# A minibinder against bacterial 2-amino-4-hydroxy-6-hydroxymethyldihydropteridine pyrophosphokinase

The target was bacterial 2-amino-4-hydroxy-6-hydroxymethyldihydropteridine pyrophosphokinase.

Target sequence: MRCFLCLGSNVGRREDHIARALSLLNDRGLKIIRSSRLYETKPVEVNDEQENYLNMVVEGSFGGGAFDLLDICREVERSLGRTRPYRHAPRTMDIDILLIEGIEIMDEHLTVPHPLMEERAFVLYPLAEIAPDLILPSGRTASDVKNGMKDDEIVVILDR

Starting binder sequence: SRAQRIRRVYMIAYFLQHKNAARAGDPEAEGHLAEALDVVKDDPELTAELEGLLQAFREEMAQ

Here is the predicted structure of the unmutated complex.
Amino acid sequence: MRCFLCLGSNVGRREDHIARALSLLNDRGLKIIRSSRLYETKPVEVNDEQENYLNMVVEGSFGGGAFDLLDICREVERSLGRTRPYRHAPRTMDIDILLIEGIEIMDEHLTVPHPLMEERAFVLYPLAEIAPDLILPSGRTASDVKNGMKDDEIVVILDR
Amino acid sequence: SRAQRIRRVYMIAYFLQHKNAARAGDPEAEGHLAEALDVVKDDPELTAELEGLLQAFREEMAQ
Repeated sequence: MRCFLCLGSNVGRREDHIARALSLLNDRGLKIIRSSRLYETKPVEVNDEQENYLNMVVEGSFGGGAFDLLDICREVERSLGRTRPYRHAPRTMDIDILLIEGIEIMDEHLTVPHPLMEERAFVLYPLAEIAPDLILPSGRTASDVKNGMKDDEIVVILDR
Repeated sequence: SRAQRIRRVYMIAYFLQHKNAARAGDPEAEGHLAEALDVVKDDPELTAELEGLLQAFREEMAQ
């Protein structure tokens, strides 16, 4: 099944967490078809103690069901939270299932399409990069929804 | 450095994309995988990670 995920990190070496998440998702059967660039977003509440969020959206293909996909996402999150015992602080990795083609789920633990995906610049900017013509729950394209946003605090991270 | 960590994300993403394109029969994809390994040869940890991904892919395709 064709799916879209949003990976996010705002703790520690955020890029490394995202790189590890990609590899771990692949190991668990997510076939990565496309990946966006990294997008950096300032926290809603700005203070000197927080890193900016880094986000990446991936398009993937997965052979299991939606709850099997949720299970691997949660396993990857847990694995990354336990990979740095000498620092005693878990590293945060958030993996949100945005959309699964042809599937709607309203469950206590999983809502697909993601109910806030059209309201989040850190989702729509990377999603519109890799899938500008994707039809979202509103019936609008990812590009149209992204272009209607008035958020100038999101920055694409160029490779180099 | 942060630049190296950014490079790592993009090289892993690039590799995983082209691995799956090769599985789907894209004739240029395996050339892209070889190029990725050459580009990262100055980073032993990243090279080892990509080589592990490549080995797993080749074992899968040999079935």

Every structure and outcome here reflects how a predictive model saw the interface, and none was measured in a lab.

## The binder's first helix

We began with R2→N, at the start of the binder's first helix, and it scored below the starting design. The arginine had formed salt bridges with the target's E15 and E40, despite lying near the target's positive R14. Asparagine, short and neutral, only grazed E15. Lost reach or lost charge could have explained the drop, and we kept R2.

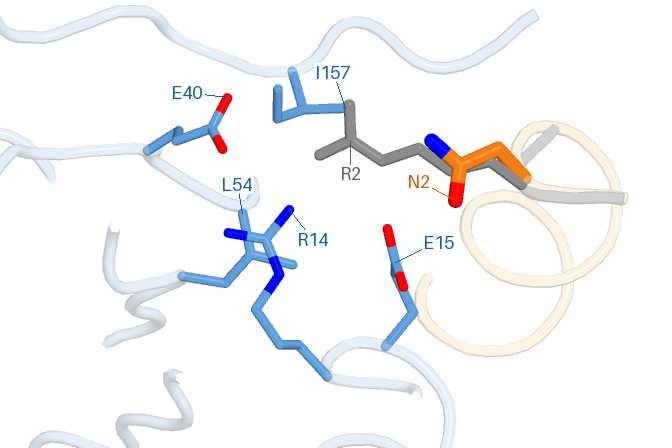
R2→N near the target's R14, E15 and E40, with the old side chain in gray, the new one in orange and target residues in blue. The close-ups each come from a single predicted structure, whose polar contacts are dashed; the description keeps to bonds found in a majority of the models.

One turn along the helix, I6→R underperformed in silico by a wide margin. Isoleucine had rested against the target's E15 and I157. Arginine touched both and added L38, so the problem was hardly a shortage of contact. More likely, a long, charged side chain sat poorly against the hydrophobic L38 and I157. The isoleucine stayed.

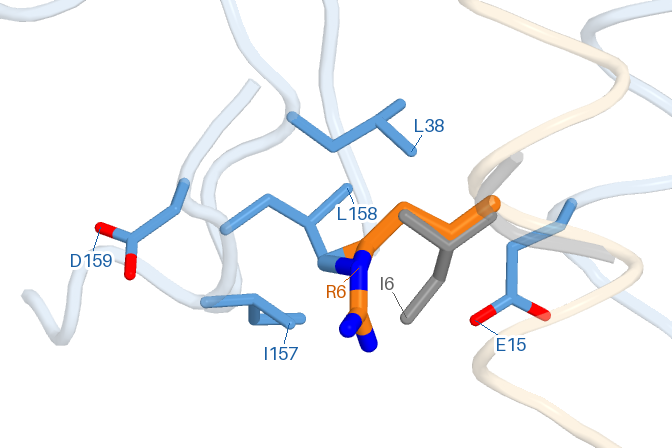
I6→R beside the target's E15, L38 and I157.

The next step, R2→K + L16→Q, scored far below the starting design and was dropped. The model could no longer place the binder reliably, so there were no new contacts to read. Leucine, farther along the first helix, had lain against the target's L22, N26 and I32. A polar glutamine might have spoiled that largely hydrophobic fit, but position 2 had changed too.

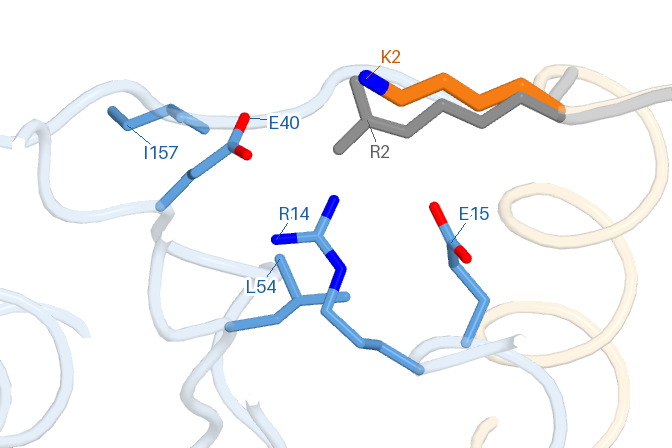
R2→K near the target's R14, E15 and E40.

With Q17→M + T47→Q, the binder outperformed the start in silico, and this became the best design so far. Methionine lay against the target's strand residues I33 and R34, just as glutamine had. Position 47, in the binder's third helix, made no lasting contact before or after. A less polar side chain plausibly suited I33 and the aliphatic stem of R34, although neither substitution was tested alone.

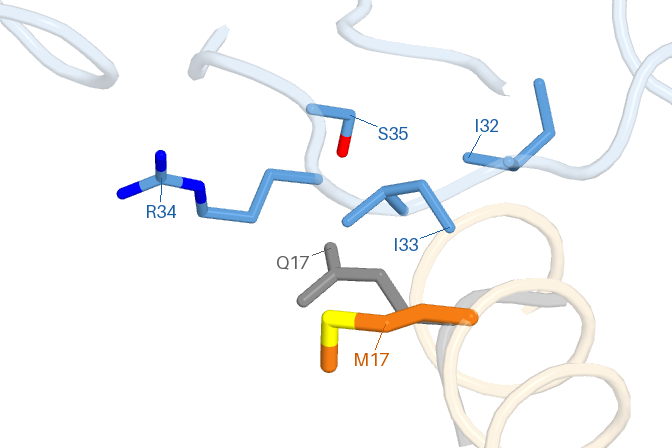
Q17→M beside the target's I32, I33 and R34.

R2→K + L16→R came next, scored far below the best design so far, and was discarded. Once more, the prediction gave no dependable binding arrangement. Arginine would have brought a charge to where leucine met the target's L22 and I32. Since both disrupted designs also carried R2→K, however, the blame could not yet be divided.

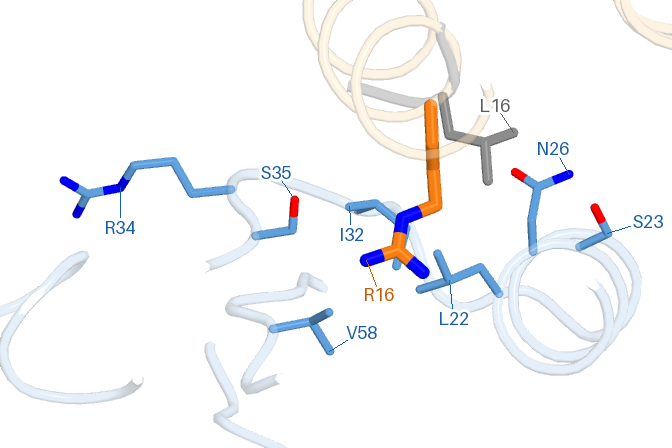
L16→R, with the variant overlaid on the earlier design's pose, near the target's L22, N26 and I32.

V9→I, in the middle of the first helix, underperformed in silico. Valine had nestled among the target's E15, A19, L38 and M56, and isoleucine kept those neighbors while also reaching I18. Nearby, the binder's I6 exchanged the target's E15 for L38. The site may already have been full, so that even one more carbon nudged the helix. We retained valine.

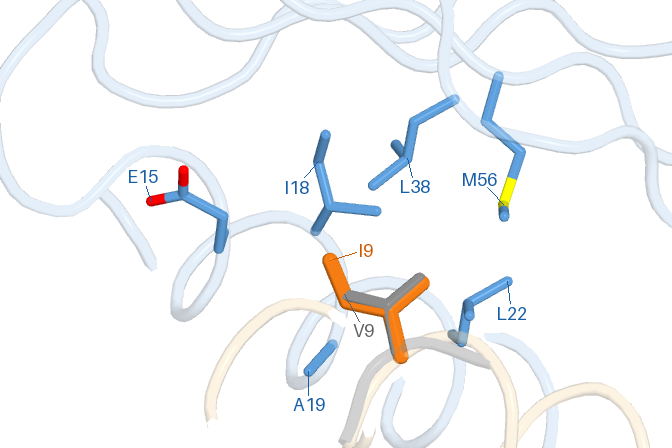
V9→I among the target's E15, I18, A19, L38 and M56.

## The margins of the interface

H18→Q + E51→R scored about level with the best design so far and was not adopted. These positions, in the binder's first and third helices, had no consistent contact with the target in either form. Elsewhere, the binder's M17 picked up the target's I32, while the binder's K19 lost its hydrogen bond to the target's N26.

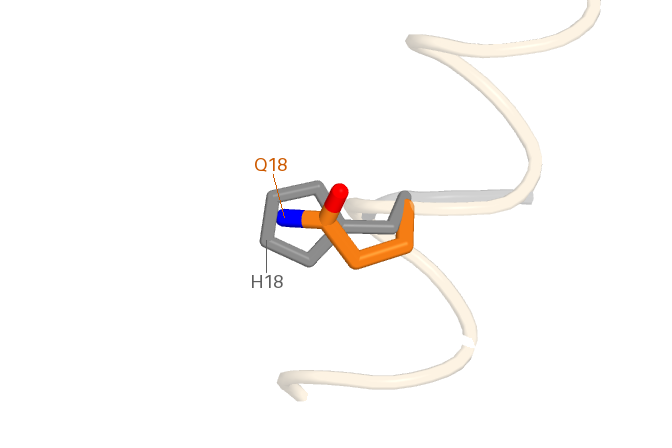
H18→Q, with no target residue near enough to be drawn.

L53→A, in the third helix, likewise made no appreciable difference, and we left it behind. Neither leucine nor alanine engaged the target steadily. The binder's R8 lost a salt bridge to the target's D16 and a contact with A19, and the bond from the binder's K19 to the target's N26 vanished again. Those peripheral interactions seemed to matter little.

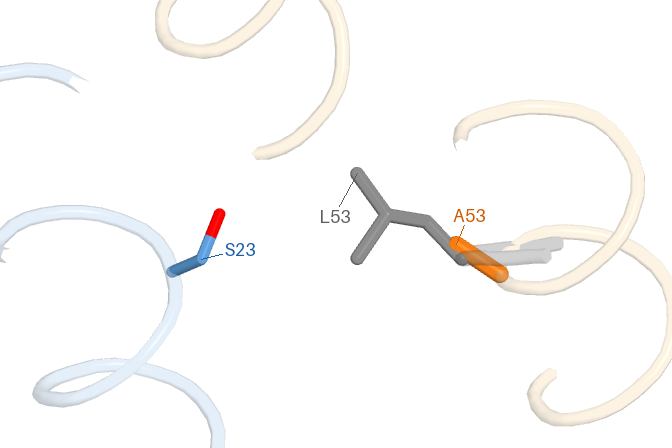
L53→A near the target's S23.

Then came K19→S, late in the first helix, which scored above the best design so far and replaced it. Serine gave up lysine's hydrogen bond to the target's N26 and made no regular contact of its own. The gains appeared elsewhere: the binder's N20 met the target's I32, the binder's R23 leaned on the target's K31, and the binder's E60 formed a salt bridge with that same K31. Removing a long, positive side chain may have let this end settle against the target's strand.

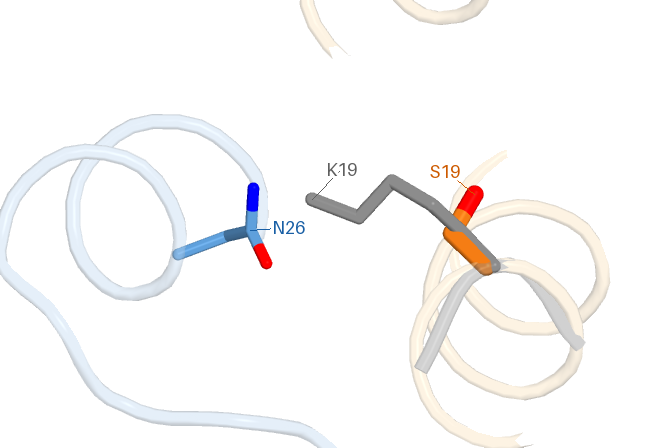
K19→S near the target's N26.

Next door, H18→Y outperformed that design in silico and was carried forward in turn. Neither ring held a steady contact with the target, so any effect was presumably indirect. The binder's I6 gained the target's L38, and its M17 gained I32 and R34. Meanwhile, the binder's R8 left the target's A19, its N20 lost side-chain packing with I32, and its R23 no longer brought a positive charge close to K31. Tyrosine may have adjusted how the helix sat, but the contacts did not establish a cause.

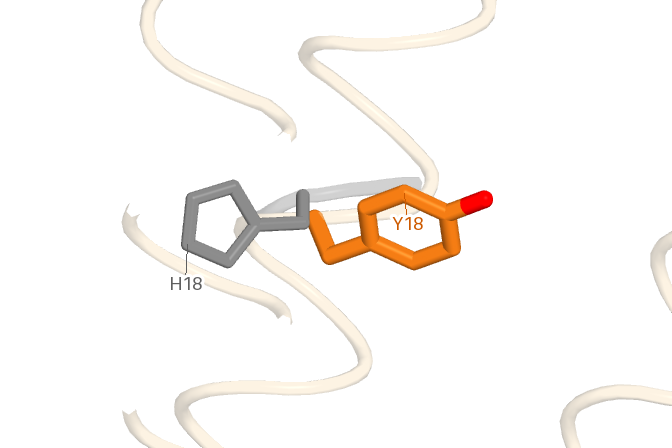
H18→Y, with no target residue within drawing range.

## Along the contact face

I6→V scored on a par with the best design so far, and isoleucine was kept. In this background, isoleucine touched the target's L38 and L158, whereas valine touched L38 and I157. Set beside the earlier arginine, this suggested that the patch cared more about a compact hydrophobic side chain than about its exact shape.

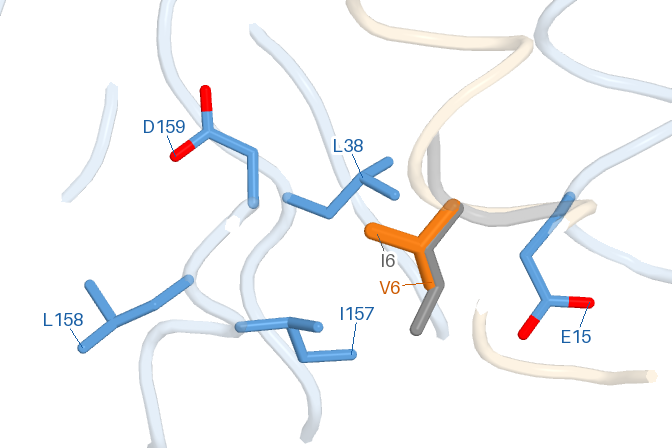
I6→V beside the target's L38, I157 and L158.

R2→K + V39→Y finished roughly even and was not taken up. Lysine lost the salt bridges to the target's E15 and E40 while remaining near R14. In the binder's second helix, tyrosine reached the target's R160, where valine had made no stable contact. The binder's R7 also gained a salt bridge to the target's D159, and its I6 lost the target's L38.

Gains and losses might have canceled. Still, lysine at position 2 was compatible with a well-defined complex here, which pointed toward position 16 as the likelier cause of the earlier disruptions.

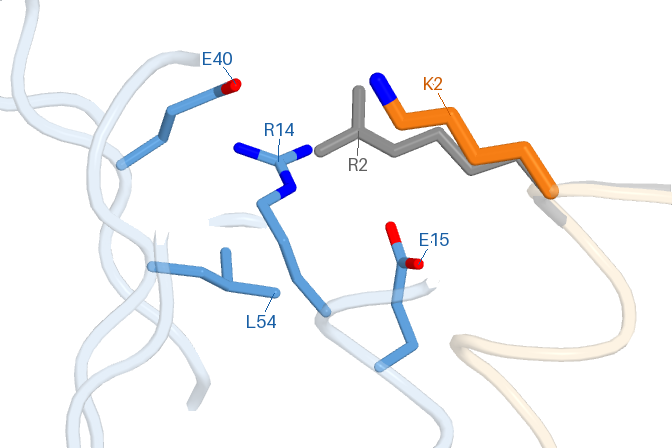
R2→K alongside the target's R14, E15 and E40.

I12→T, midway along the first helix, scored neither above nor below the best design so far, which we retained. Isoleucine had pressed against the target's L22. The smaller, more polar threonine only brushed A19, L22 and S23, and the binder's I6 again lost the target's L38. Close hydrophobic contact at position 12 therefore appeared dispensable.

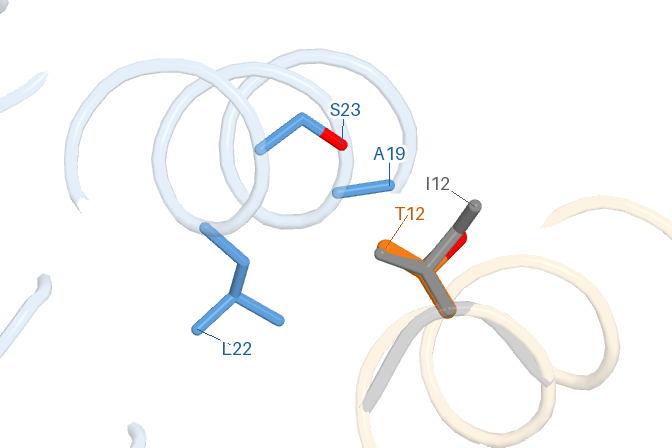
I12→T near the target's A19, L22 and S23.

Near the end of that helix, N20→V also scored about the same and was set aside. Asparagine had hydrogen-bonded to the target's N26 and to the backbone of I32, while resting against K31. Valine, whose side chain cannot form hydrogen bonds, kept only K31. Those bonds may have done little more than repay the cost of taking a polar group out of water.

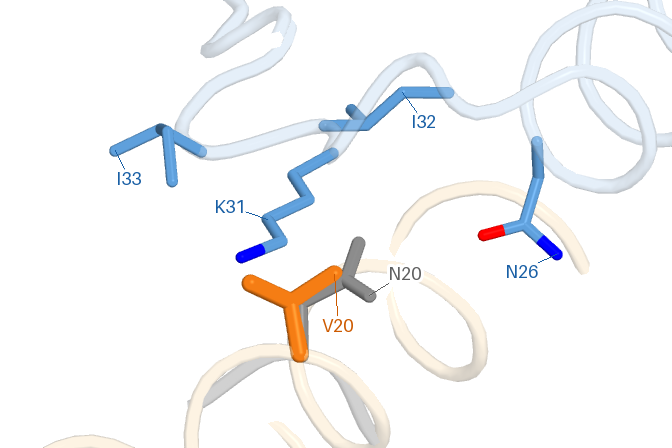
N20→V beside the target's N26, K31 and I32.

L16→F held level in silico, so leucine stayed. The aromatic ring preserved contact with the target's N26 and I32, but traded L22 for S23. This site apparently had room for a larger hydrophobic group, a contrast with the paired substitutions that had put glutamine or arginine here.

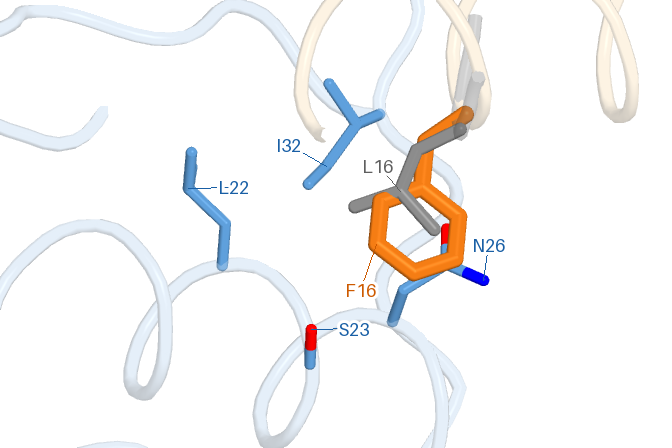
L16→F among the target's L22, S23, N26 and I32.

For M17→L, the outcome was again essentially unchanged, and we kept methionine. Both side chains covered the target's I32, I33 and R34. The binder's Y10 lost the target's M56, and its L16 lost I32, without an evident penalty. The strand surface seemed to accept either a flexible or a branched hydrophobic residue.

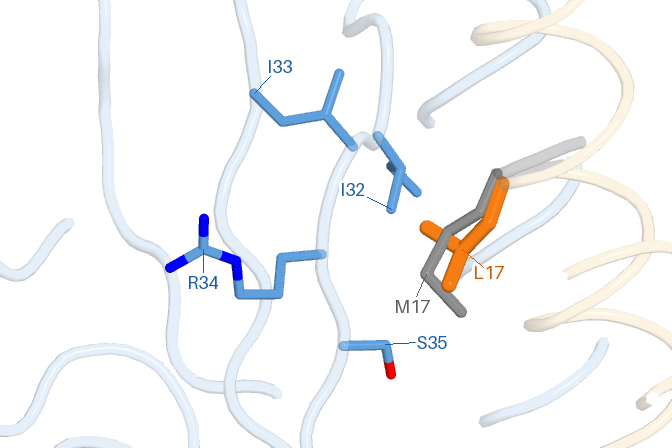
M17→L against the target's I32, I33 and R34.

Back near the N-terminus, R5→Q scored alongside the best design so far and did not replace it. Arginine had touched the target's R13, E15 and D16 and formed a salt bridge with E15. Glutamine simply rested against E15. Losing that attraction may have been offset by removing a positive charge from beside the target's R13.

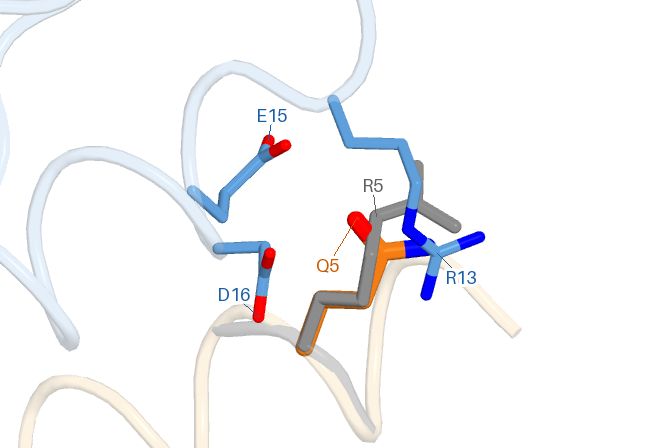
R5→Q near the target's R13, E15 and D16.

L16→I produced a near tie and was not carried forward. Isoleucine met the same target residues as leucine: L22, N26 and I32. Together with phenylalanine, it supported the inference that hydrophobic character mattered more here than the pattern of branching.

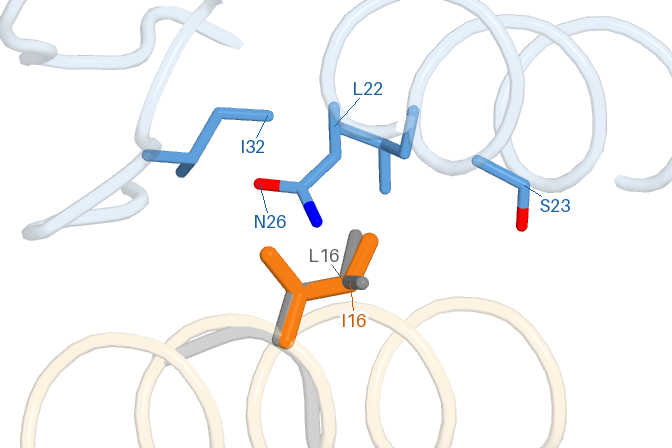
L16→I beside the target's L22, N26 and I32.

R2→Q scored about the same as the best design so far, and arginine remained. Glutamine replaced the salt bridges to the target's E15 and E40 with a hydrogen bond to E15, and brought no charge near R14. A positive charge thus seemed unnecessary. Glutamine's extra length might explain why it fared better than asparagine, although the two were tested in different backgrounds.

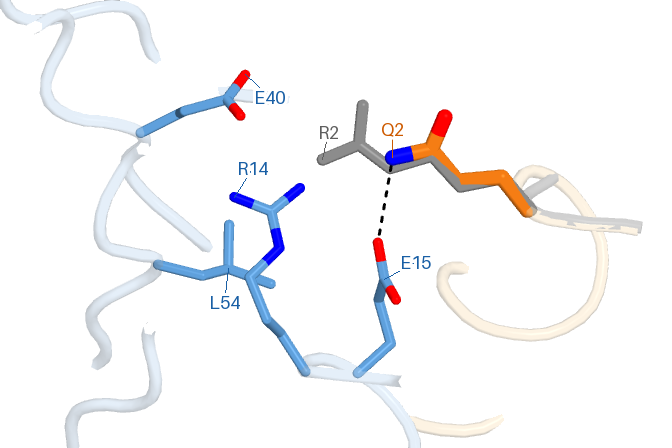
R2→Q near the target's R14, E15 and E40.

## The whole interface

The best design overall carried Q17→M + H18→Y + K19→S + T47→Q. It scored far above the start, and its interface was predicted with confidence.

Final binder sequence: SRAQRIRRVYMIAYFLMYSNAARAGDPEAEGHLAEALDVVKDDPELQAELEGLLQAFREEMAQ

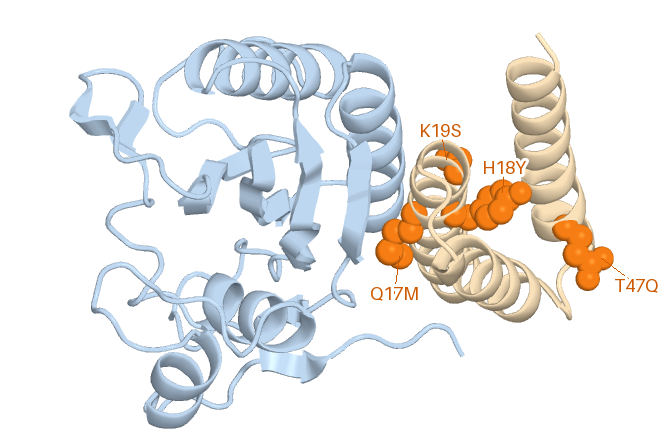
The final complex, with the target in pale blue, the binder in pale orange and side chains that differ from the start as orange spheres.

For this target, the predictions favored a helix with a hydrophobic contact face. At binder position 6, that meant isoleucine or valine against the target's L38 region. At position 9, it meant valine among the target's E15, A19, L38 and M56. The binder's Y10 lay against the target's R37, L38, M56 and D159 and hydrogen-bonded to the L38 backbone, though it was never varied. Position 16 accepted leucine, isoleucine or phenylalanine near the target's N26 and I32, and position 17 accepted methionine or leucine over the target's I32, I33 and R34.

The predictions were more permissive around the edges. Binder position 2 did well with arginine or glutamine reaching the target's E15, while positions 5, 12 and 20 tolerated glutamine, threonine and valine, respectively. Tyrosine at 18 and a small serine at 19 were each favored, although neither touched the target steadily.

The predictions argued against asparagine at binder position 2, arginine at 6, extra bulk at 9 and, less certainly, polar or charged residues at 16. Added contacts alone were a poor guide to predicted binding, and side chains that matched the size and polarity of their site appeared to count for more.